# Swapping residues in a nanobody against a bacterial antitoxin

The target is a ribbon-helix-helix domain antitoxin from a Eubacteriales toxin-antitoxin system.

Target sequence, possibly a single domain: MSTLTVSKERLNFTVDLLITMVVEELAKETGKDYKEVLMDFLTSKTGKALYDDSNGLWHNGPSYIADMYIDEKNHLQK

Starting nanobody, numbered sequentially along the chain: QVQLVETGGGLVQPGGSLRLSCTASGFILGIFIVTWYRQAPGKQRELVAVIITLVNVDNYTDSVRGRFTISRDNTKNMVYLQMNSLKPEDTAVYYCNVPSLNSWGQGTQVTVSS

Folding the sequences together gives this model.
Amino acid sequence: MSTLTVSKERLNFTVDLLITMVVEELAKETGKDYKEVLMDFLTSKTGKALYDDSNGLWHNGPSYIADMYIDEKNHLQK
Amino acid sequence: QVQLVETGGGLVQPGGSLRLSCTASGFILGIFIVTWYRQAPGKQRELVAVIITLVNVDNYTDSVRGRFTISRDNTKNMVYLQMNSLKPEDTAVYYCNVPSLNSWGQGTQVTVSS
Repeated sequence: MSTLTVSKERLNFTVDLLITMVVEELAKETGKDYKEVLMDFLTSKTGKALYDDSNGLWHNGPSYIADMYIDEKNHLQK
Repeated sequence: QVQLVETGGGLVQPGGSLRLSCTASGFILGIFIVTWYRQAPGKQRELVAVIITLVNVDNYTDSVRGRFTISRDNTKNMVYLQMNSLKPEDTAVYYCNVPSLNSWGQGTQVTVSS
């Protein structure tokens, strides 16, 4: 039996806050402009996956998500 | 009950301007990431602009950068898309969307023709 104690509205707001923190971390790590990072992240596979409730990716912290994004971009280079 | 309504579309000549509005009911837009998409006949929807309304940070796809401006009015629970220097290639149905809520409006038609 699953325990559904978190409202969908609060969960969805948590995802947007997580994205904000991930983009901030990526901008610091890469030295790229924040606005450029925002657009690149939202259009990436990692960014799109974060909005998919079924995978539970939002349970992870911003550093994990940022690392996942960087891995995605590295594989695209290779 | 979550709803988004787009308004402000219409017929305009090349070089003209329109301001689209996105109004939310049932939730506060000002805490979410809000996007504008457009879809021309026979094409896939494409991202046009994004705003993180909480911190008022925006960006745009290259085809509209410098011509379109996304902005917010939290007191009216609205997000706008100001479209200047319109071109025939901008002809499309424009949608506002809050991706984290998977919430879309029904769209507003923008037609740019001479």

Every structure and outcome here is a computed prediction, not a measurement.

## Round 1

Problem: Does the binder lose affinity with I33M, V50H and L101F?

Solution: Yes, a large loss is predicted, and the starting design remains the template, the base for further swaps. Binder I33 in CDR1 rests on target D16 and I19, V50 in CDR2 on target L38 and L42, and L101 in CDR3 on target N12. The variant has no reliable pose to inspect, but polar histidine plausibly suits that leucine patch poorly.

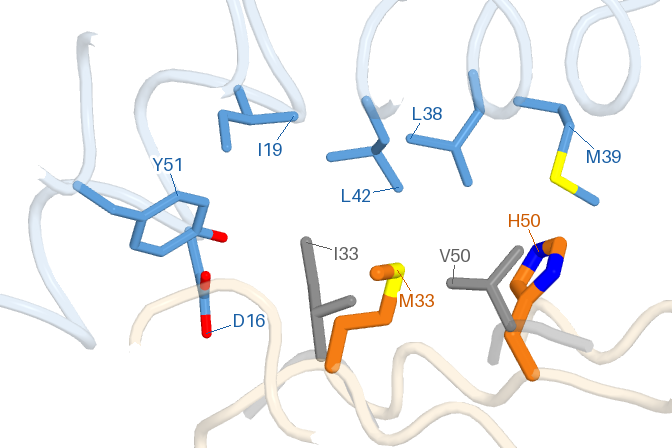
I33M and V50H near target D16, I19, L38 and L42, with old side chains gray, new ones orange and target residues blue. Each close-up shows one of several predicted models, with close polar atoms joined by dashes; only those that persist from model to model count as bonds in the text.

## Round 2

Problem: Is the L29H, V57I variant worth pursuing?

Solution: Yes, it is predicted to bind better and becomes the template. In CDR2, I57 keeps valine's contacts with target Y34 and K35 while offering more hydrocarbon. In CDR1, H29 grazes target F13, where leucine had no steady partner. Binder I33, V50 and I52 also reach target L42, M39 and T20, respectively, so snugger packing may explain the gain, although F32 leaves target N12.

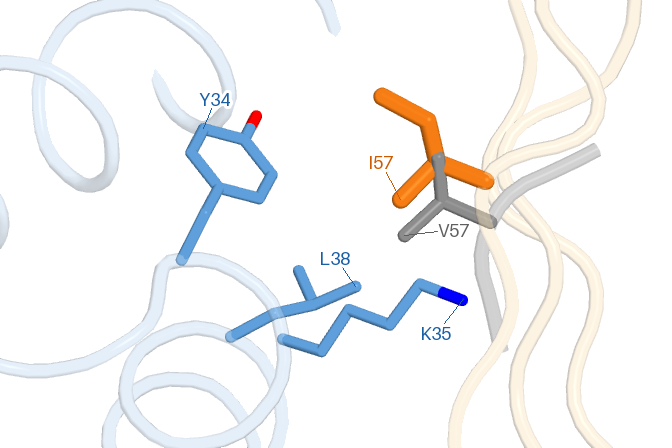
V57I beside target Y34, K35 and L38.

## Round 3

Problem: Thinking about V50K, D58A and L101E. Worth it?

Solution: Probably not; predicted binding falls sharply, so the template stays. No trustworthy pose emerges. Lysine would put a charge against hydrophobic target L38, M39 and L42, a likely cost, and alanine cannot keep binder D58's salt bridge to target K35. Binder L101 has no steady contact in this template.

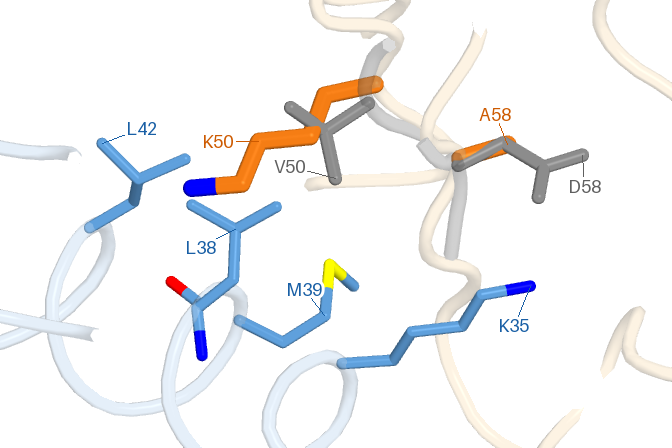
V50K and D58A near target K35, L38, M39 and L42, with the variant laid onto the earlier pose.

## Round 4

Problem: F32R, T53S and V55L: good idea or bad idea?

Solution: Neither, really. Modelled binding holds steady, and the template stays. In CDR1, F32's ring lies against target F13, whereas arginine only brushes target E9, N12, F13 and D16. In CDR2, position 53 remains out of contact, and the longer L55 just reaches target T20.

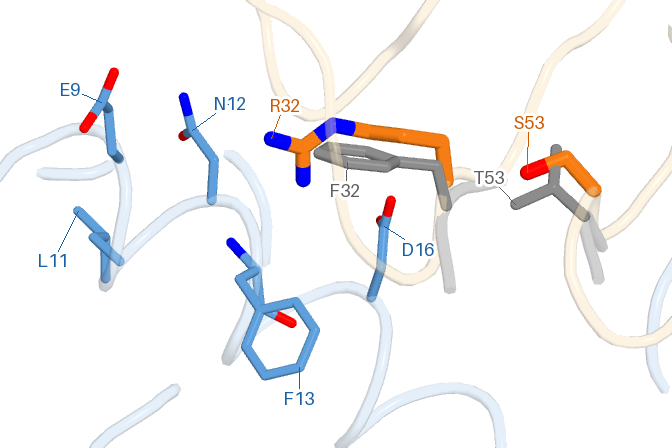
F32R and T53S, with target E9, N12, F13 and D16.

## Round 5

Problem: Does the L54A, V55L, N102G variant lose affinity?

Solution: No, it gains predicted affinity and becomes the template. Binder positions 54 in CDR2 and 102 in CDR3 have no steady target contact before or after, and L55 adds only a light touch on target T20. The contacts do not explain the gain.

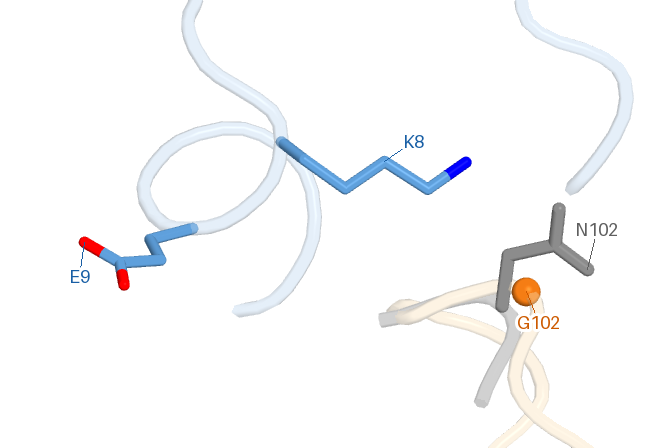
N102G, with target K8 and E9.

## Round 6

Problem: Are I31M, N59S and G102N worth pursuing?

Solution: Not for binding, which is predicted to be about unchanged; the template stays. In CDR2, serine preserves N59's packing on target K35 and hydrogen bond to its backbone, suggesting that either small, neutral polar residue serves. Binder M31 loses isoleucine's faint contacts with target D16, L17 and T20, and position 102 stays unengaged.

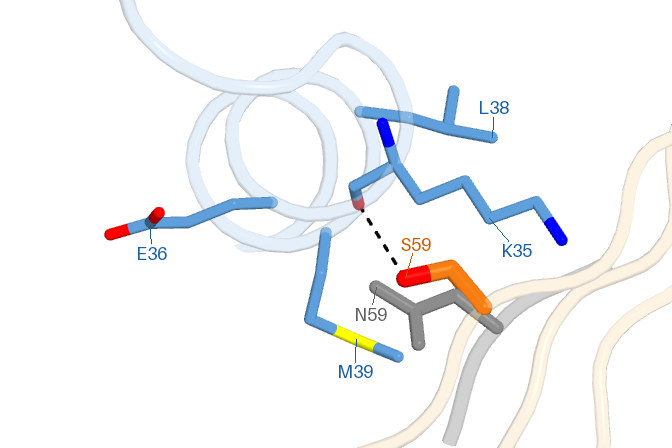
N59S beside target K35, E36 and M39.

## Round 7

Problem: What about I52M, I57Y and S100N for the binder?

Solution: Binding is expected to drop steeply, so the template stays. All of these replace interface residues: binder I52 sits on target T20 and L38, I57 on target Y34 and K35, and S100 hydrogen-bonds to target D16. Longer or bulkier side chains may not fit, but without a dependable pose the cause is uncertain.

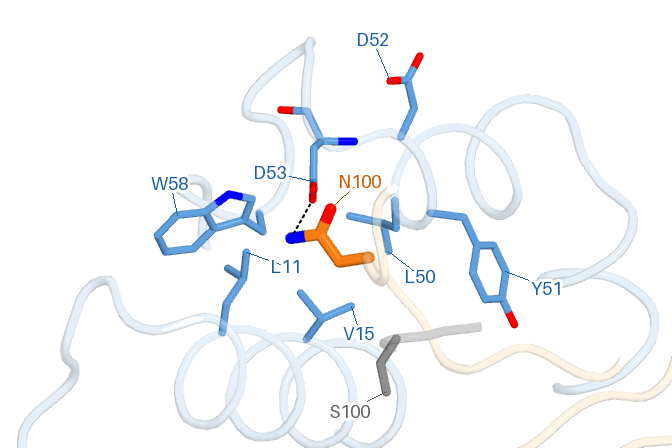
S100N, with target L11, V15 and Y51.

## Round 8

Problem: Good idea or bad idea to make I28V, P99V and L101I?

Solution: Bad idea; computed binding drops, and the template stays. In CDR3, V99 keeps proline's contact with target Y51 and adds V15 and I19. However, the pose shifts: binder I101 lacks leucine's contact with target N12, and S100 stops packing on target N12 and Y51. Those losses may outweigh the additions. Binder position 28 remains out of contact.

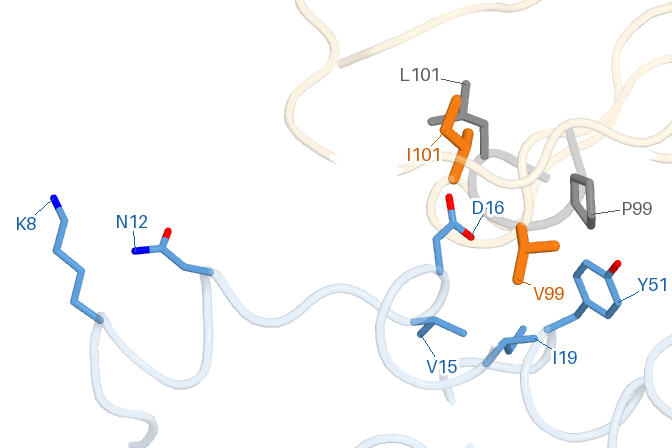
P99V and L101I near target N12, V15, I19 and Y51.

## Round 9

Problem: Do I33V, N59D and G102T cost affinity?

Solution: Yes, heavily, by prediction, and the template stays. With no credible pose, the reasons are tentative. Valine shortens the binder side chain that covers target D16, I19 and L42. Aspartate adds a negative charge where binder N59 bonds to the backbone of target K35, close to acidic E36. Binder G102 has no contact to lose.

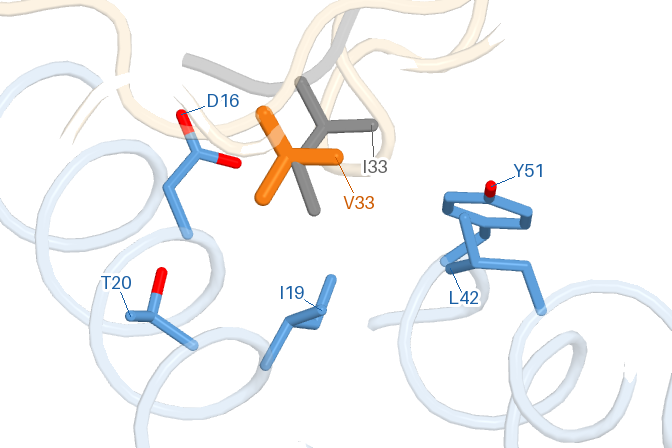
I33V near target D16, I19 and L42.

## Round 10

Problem: Is the L55A, P99Q variant worth pursuing?

Solution: No, it is predicted to bind worse, and the template stays. Binder A55 loses leucine's light touch on target T20. Binder Q99 lies against target Y51 as proline does, but its amide finds no hydrogen bond. These small differences explain little.

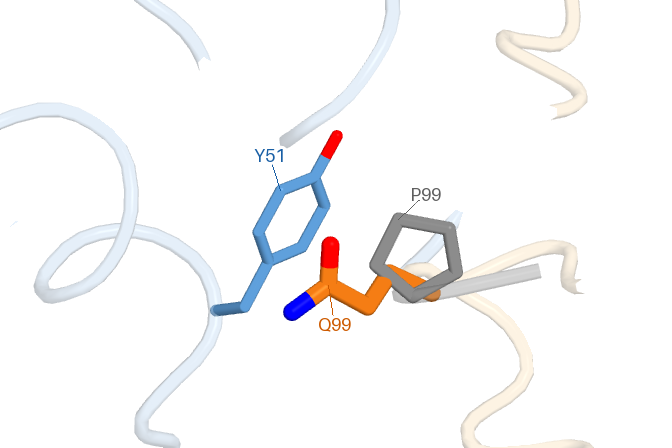
P99Q beside target Y51.

## Round 11

Problem: Thinking about N59E, P99L and L101F. Worth it?

Solution: Probably not; a large fall in binding is predicted, so the template stays. Binder E59 contacts target K35 and M39 but lacks asparagine's hydrogen bond to the K35 backbone. Glutamate, like aspartate, has no side-chain donor, which may matter here. Binder L99 trades target Y51 for L42, while F101 stays on target N12 and adds a backbone hydrogen bond to K8.

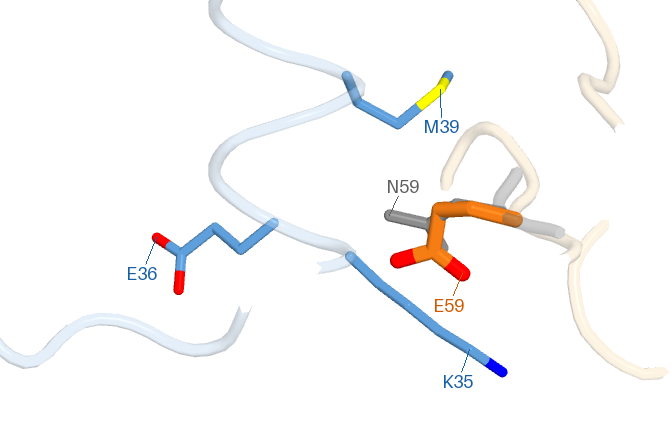
N59E beside target K35, E36 and M39.

## Round 12

Problem: I31L, I52D and I57P: good or bad for binding?

Solution: Bad; modelled affinity plunges, and the template stays. Binder D52 hydrogen-bonds to target T20 and Y34 but gives up isoleucine's packing on L38. Binder P57 leaves target Y34 and K35, and L31 only skims target D16. The pose shifts, breaking the salt bridge and hydrogen bond from binder D58 and N59 to target K35. New polar bonds apparently cannot replace CDR2's grip.

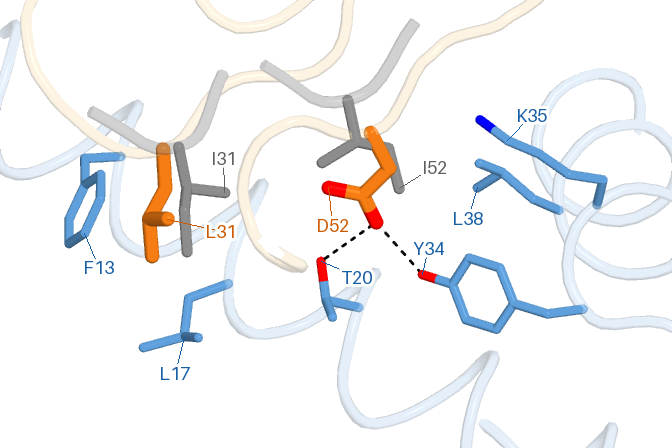
I52D and I31L, with target F13, T20, Y34 and L38.

## Round 13

Problem: Does the L55N, G102R variant lose affinity?

Solution: Yes, a loss is predicted, and the template stays. Unlike glycine, binder R102 engages the target, with a salt bridge to D53, packing on Y51 and a hydrogen bond to the Y51 backbone. Binder N55 loses leucine's touch on target T20. The contacts look favorable overall and do not account for the result.

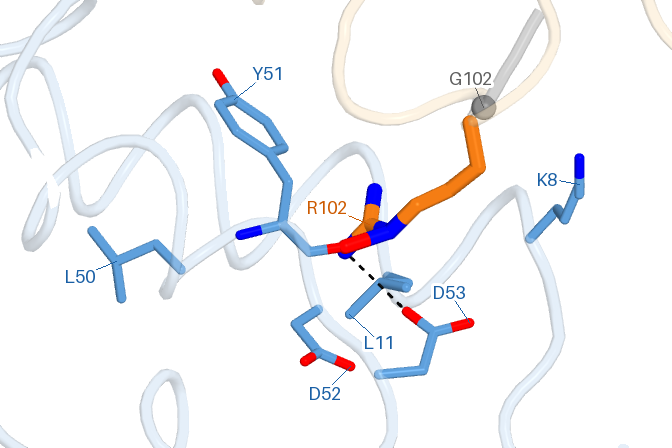
G102R near target Y51 and D53.

## Round 14

Problem: Are I28V, L55W and L101F worth pursuing?

Solution: No, weaker binding is expected, so the template stays. Binder V28 newly grazes target E9, F101 keeps leucine's contact with target N12, and bulky W55 finds no steady partner. Alanine, asparagine and tryptophan at binder position 55 all lose target T20 and accompany declines. That hints at a preference for leucine, though none is tested alone.

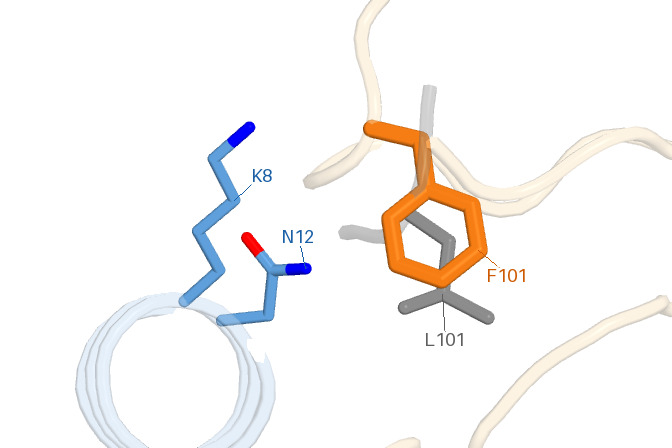
L101F beside target K8 and N12.

## Round 15

Problem: What about I52L, P99T and S100A? Worth it?

Solution: Probably, yes. A gain in binding is predicted, and this becomes the template. Proline has neither a backbone NH nor a hydroxyl; binder T99 has both, and hydrogen-bonds to target N12 and D16 while packing on V15 and Y51. Binder A100 gives up serine's bond to target D16 and settles against L11 and N12. Binder L52 keeps isoleucine's partners, target T20 and L38.

The pose shifts, giving binder H29 and F32 backbone hydrogen bonds to target E9 and D16, respectively. The richer network plausibly outweighs the loss of binder D58's salt bridge and I33's contact with target L42.

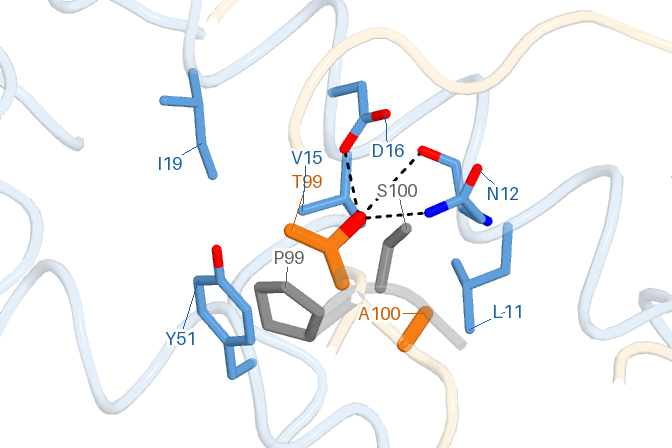
S100A and P99T near target L11, N12, V15, D16 and Y51.

## Round 16

Problem: F32G and T99P: good idea or bad idea?

Solution: Bad idea; predicted binding drops, and the template stays. Binder P99 still lies on target V15 and Y51 but loses threonine's hydrogen bonds. Glycine removes the F32 ring from target F13, D16 and L17, and its backbone bonds to target N12 instead of D16. Either loss could be responsible.

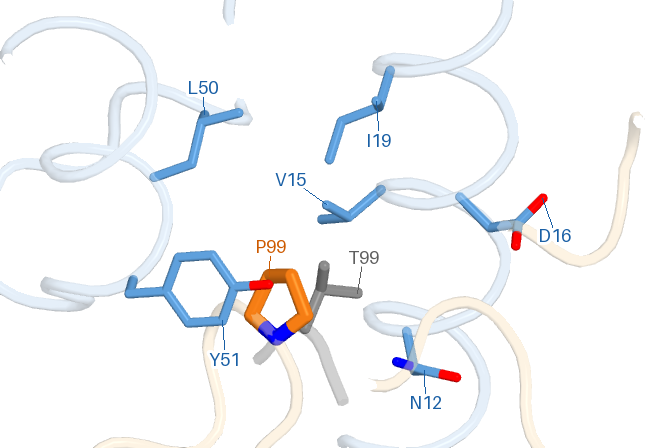
T99P near target N12, V15, D16 and Y51.

## Round 17

Problem: Does the I33N, N97R, T99L variant lose affinity?

Solution: Yes, the computed loss is large, and the template stays. Binder N33 keeps the backbone bond to target D16 but leaves hydrophobic I19. Binder L99 packs on target I19 and Y51, without threonine's bonds to N12 and D16. In CDR3, position 97 only brushes target Y51 either way. Polar and greasy groups seem to be in each other's places.

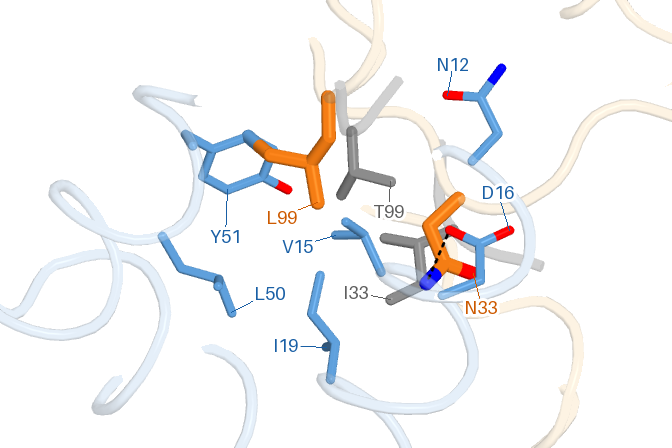
T99L and I33N near target N12, D16, I19 and Y51.

## Round 18

Problem: Is the F27L, I33R variant worth pursuing?

Solution: No, it is predicted to bind far worse, so the template stays. Binder R33 forms a salt bridge with target D16 and reaches V15 and Y51, but abandons I19 and isoleucine's backbone bond to D16. Binder L27 loses phenylalanine's contacts with target E9 and N12. As the pose shifts, binder H29 and F32 lose their backbone bonds too, suggesting that a salt bridge cannot make up for unseating CDR1.

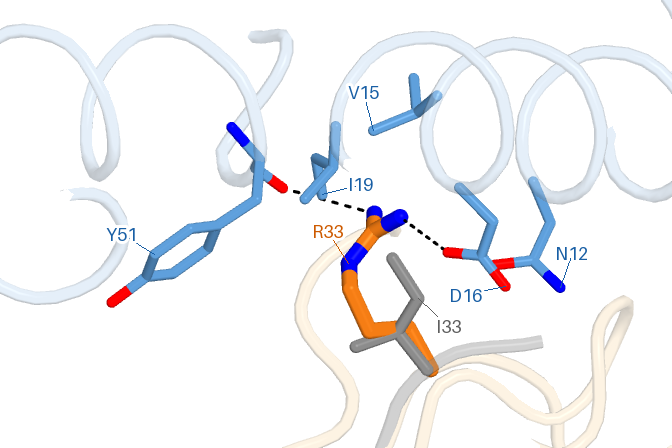
I33R near target V15, D16, I19 and Y51, with the old binder laid onto the new pose.

## Round 19

Problem: Thinking about A54L, V98I and T99S. Worth it?

Solution: Probably not; predicted binding falls a long way, and the template stays. Binder S99 retains a hydroxyl yet merely rests on target N12, losing threonine's hydrogen bonds and its packing on V15 and Y51. Threonine's methyl may help hold the hydroxyl in place. Binder L54 sits more firmly on target T20, I98 loses valine's faint contacts, and I33 loses its backbone bond to target D16.

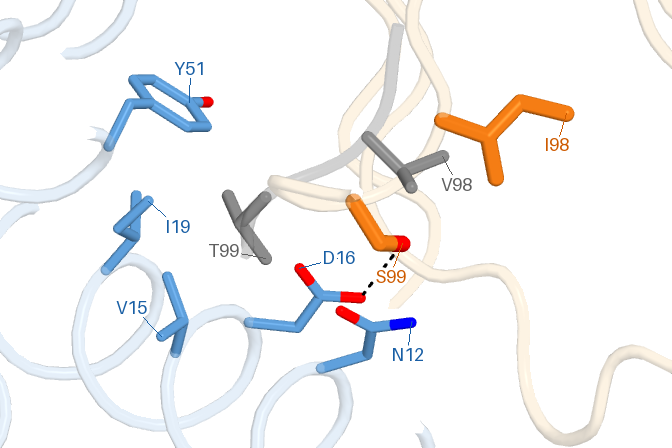
T99S and V98I near target N12, V15, D16 and Y51.

## What this target wants from a binder

The best design comes from round 15 and carries L29H, I52L, L54A, V55L, V57I, P99T, S100A and N102G. It is predicted to bind far better than the start, with moderate confidence in the modelled interface.

Final sequence: QVQLVETGGGLVQPGGSLRLSCTASGFIHGIFIVTWYRQAPGKQRELVAVILTALNIDNYTDSVRGRFTISRDNTKNMVYLQMNSLKPEDTAVYYCNVTALGSWGQGTQVTVSS

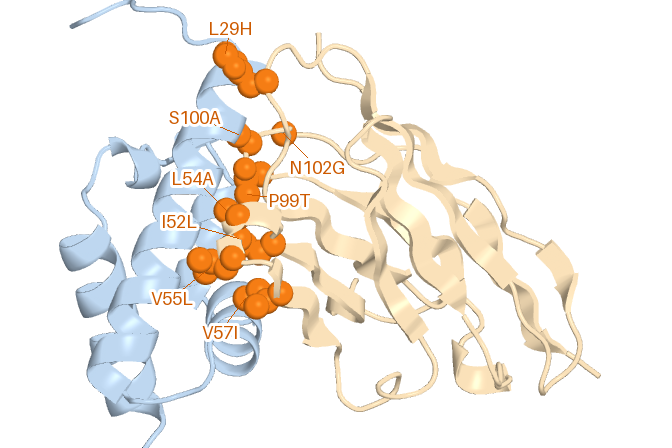
The final complex, with the target pale blue, the binder pale orange and side chains that differ from the start as orange spheres.

Because swaps always come in groups, single-position preferences are inferences. In CDR3, the predictions favor threonine at binder position 99, hydrogen-bonding to target N12 and D16 while packing on V15 and Y51, with a small alanine at 100. In CDR1, they favor I33 against target I19, the rings of F27 and F32 along the same helix, and backbone bonds to target E9 and D16.

In CDR2, they favor medium-sized aliphatic side chains: V50 on target L38 and L42, L52 on T20 and L38, L55 on T20, V23, E24 and Y34, and I57 on Y34, K35 and L38. Framework L47 covers target M39. Binder position 59 suits asparagine or serine, bonded to the backbone of target K35.

The predictions disfavor polar or charged residues at binder positions 50 and 52, acids at 59, tyrosine or proline at 57, and every tested replacement for I33 or T99. Added salt bridges bring no predicted gain in the variants that form them, so preserving the packing and backbone bonds appears to matter more.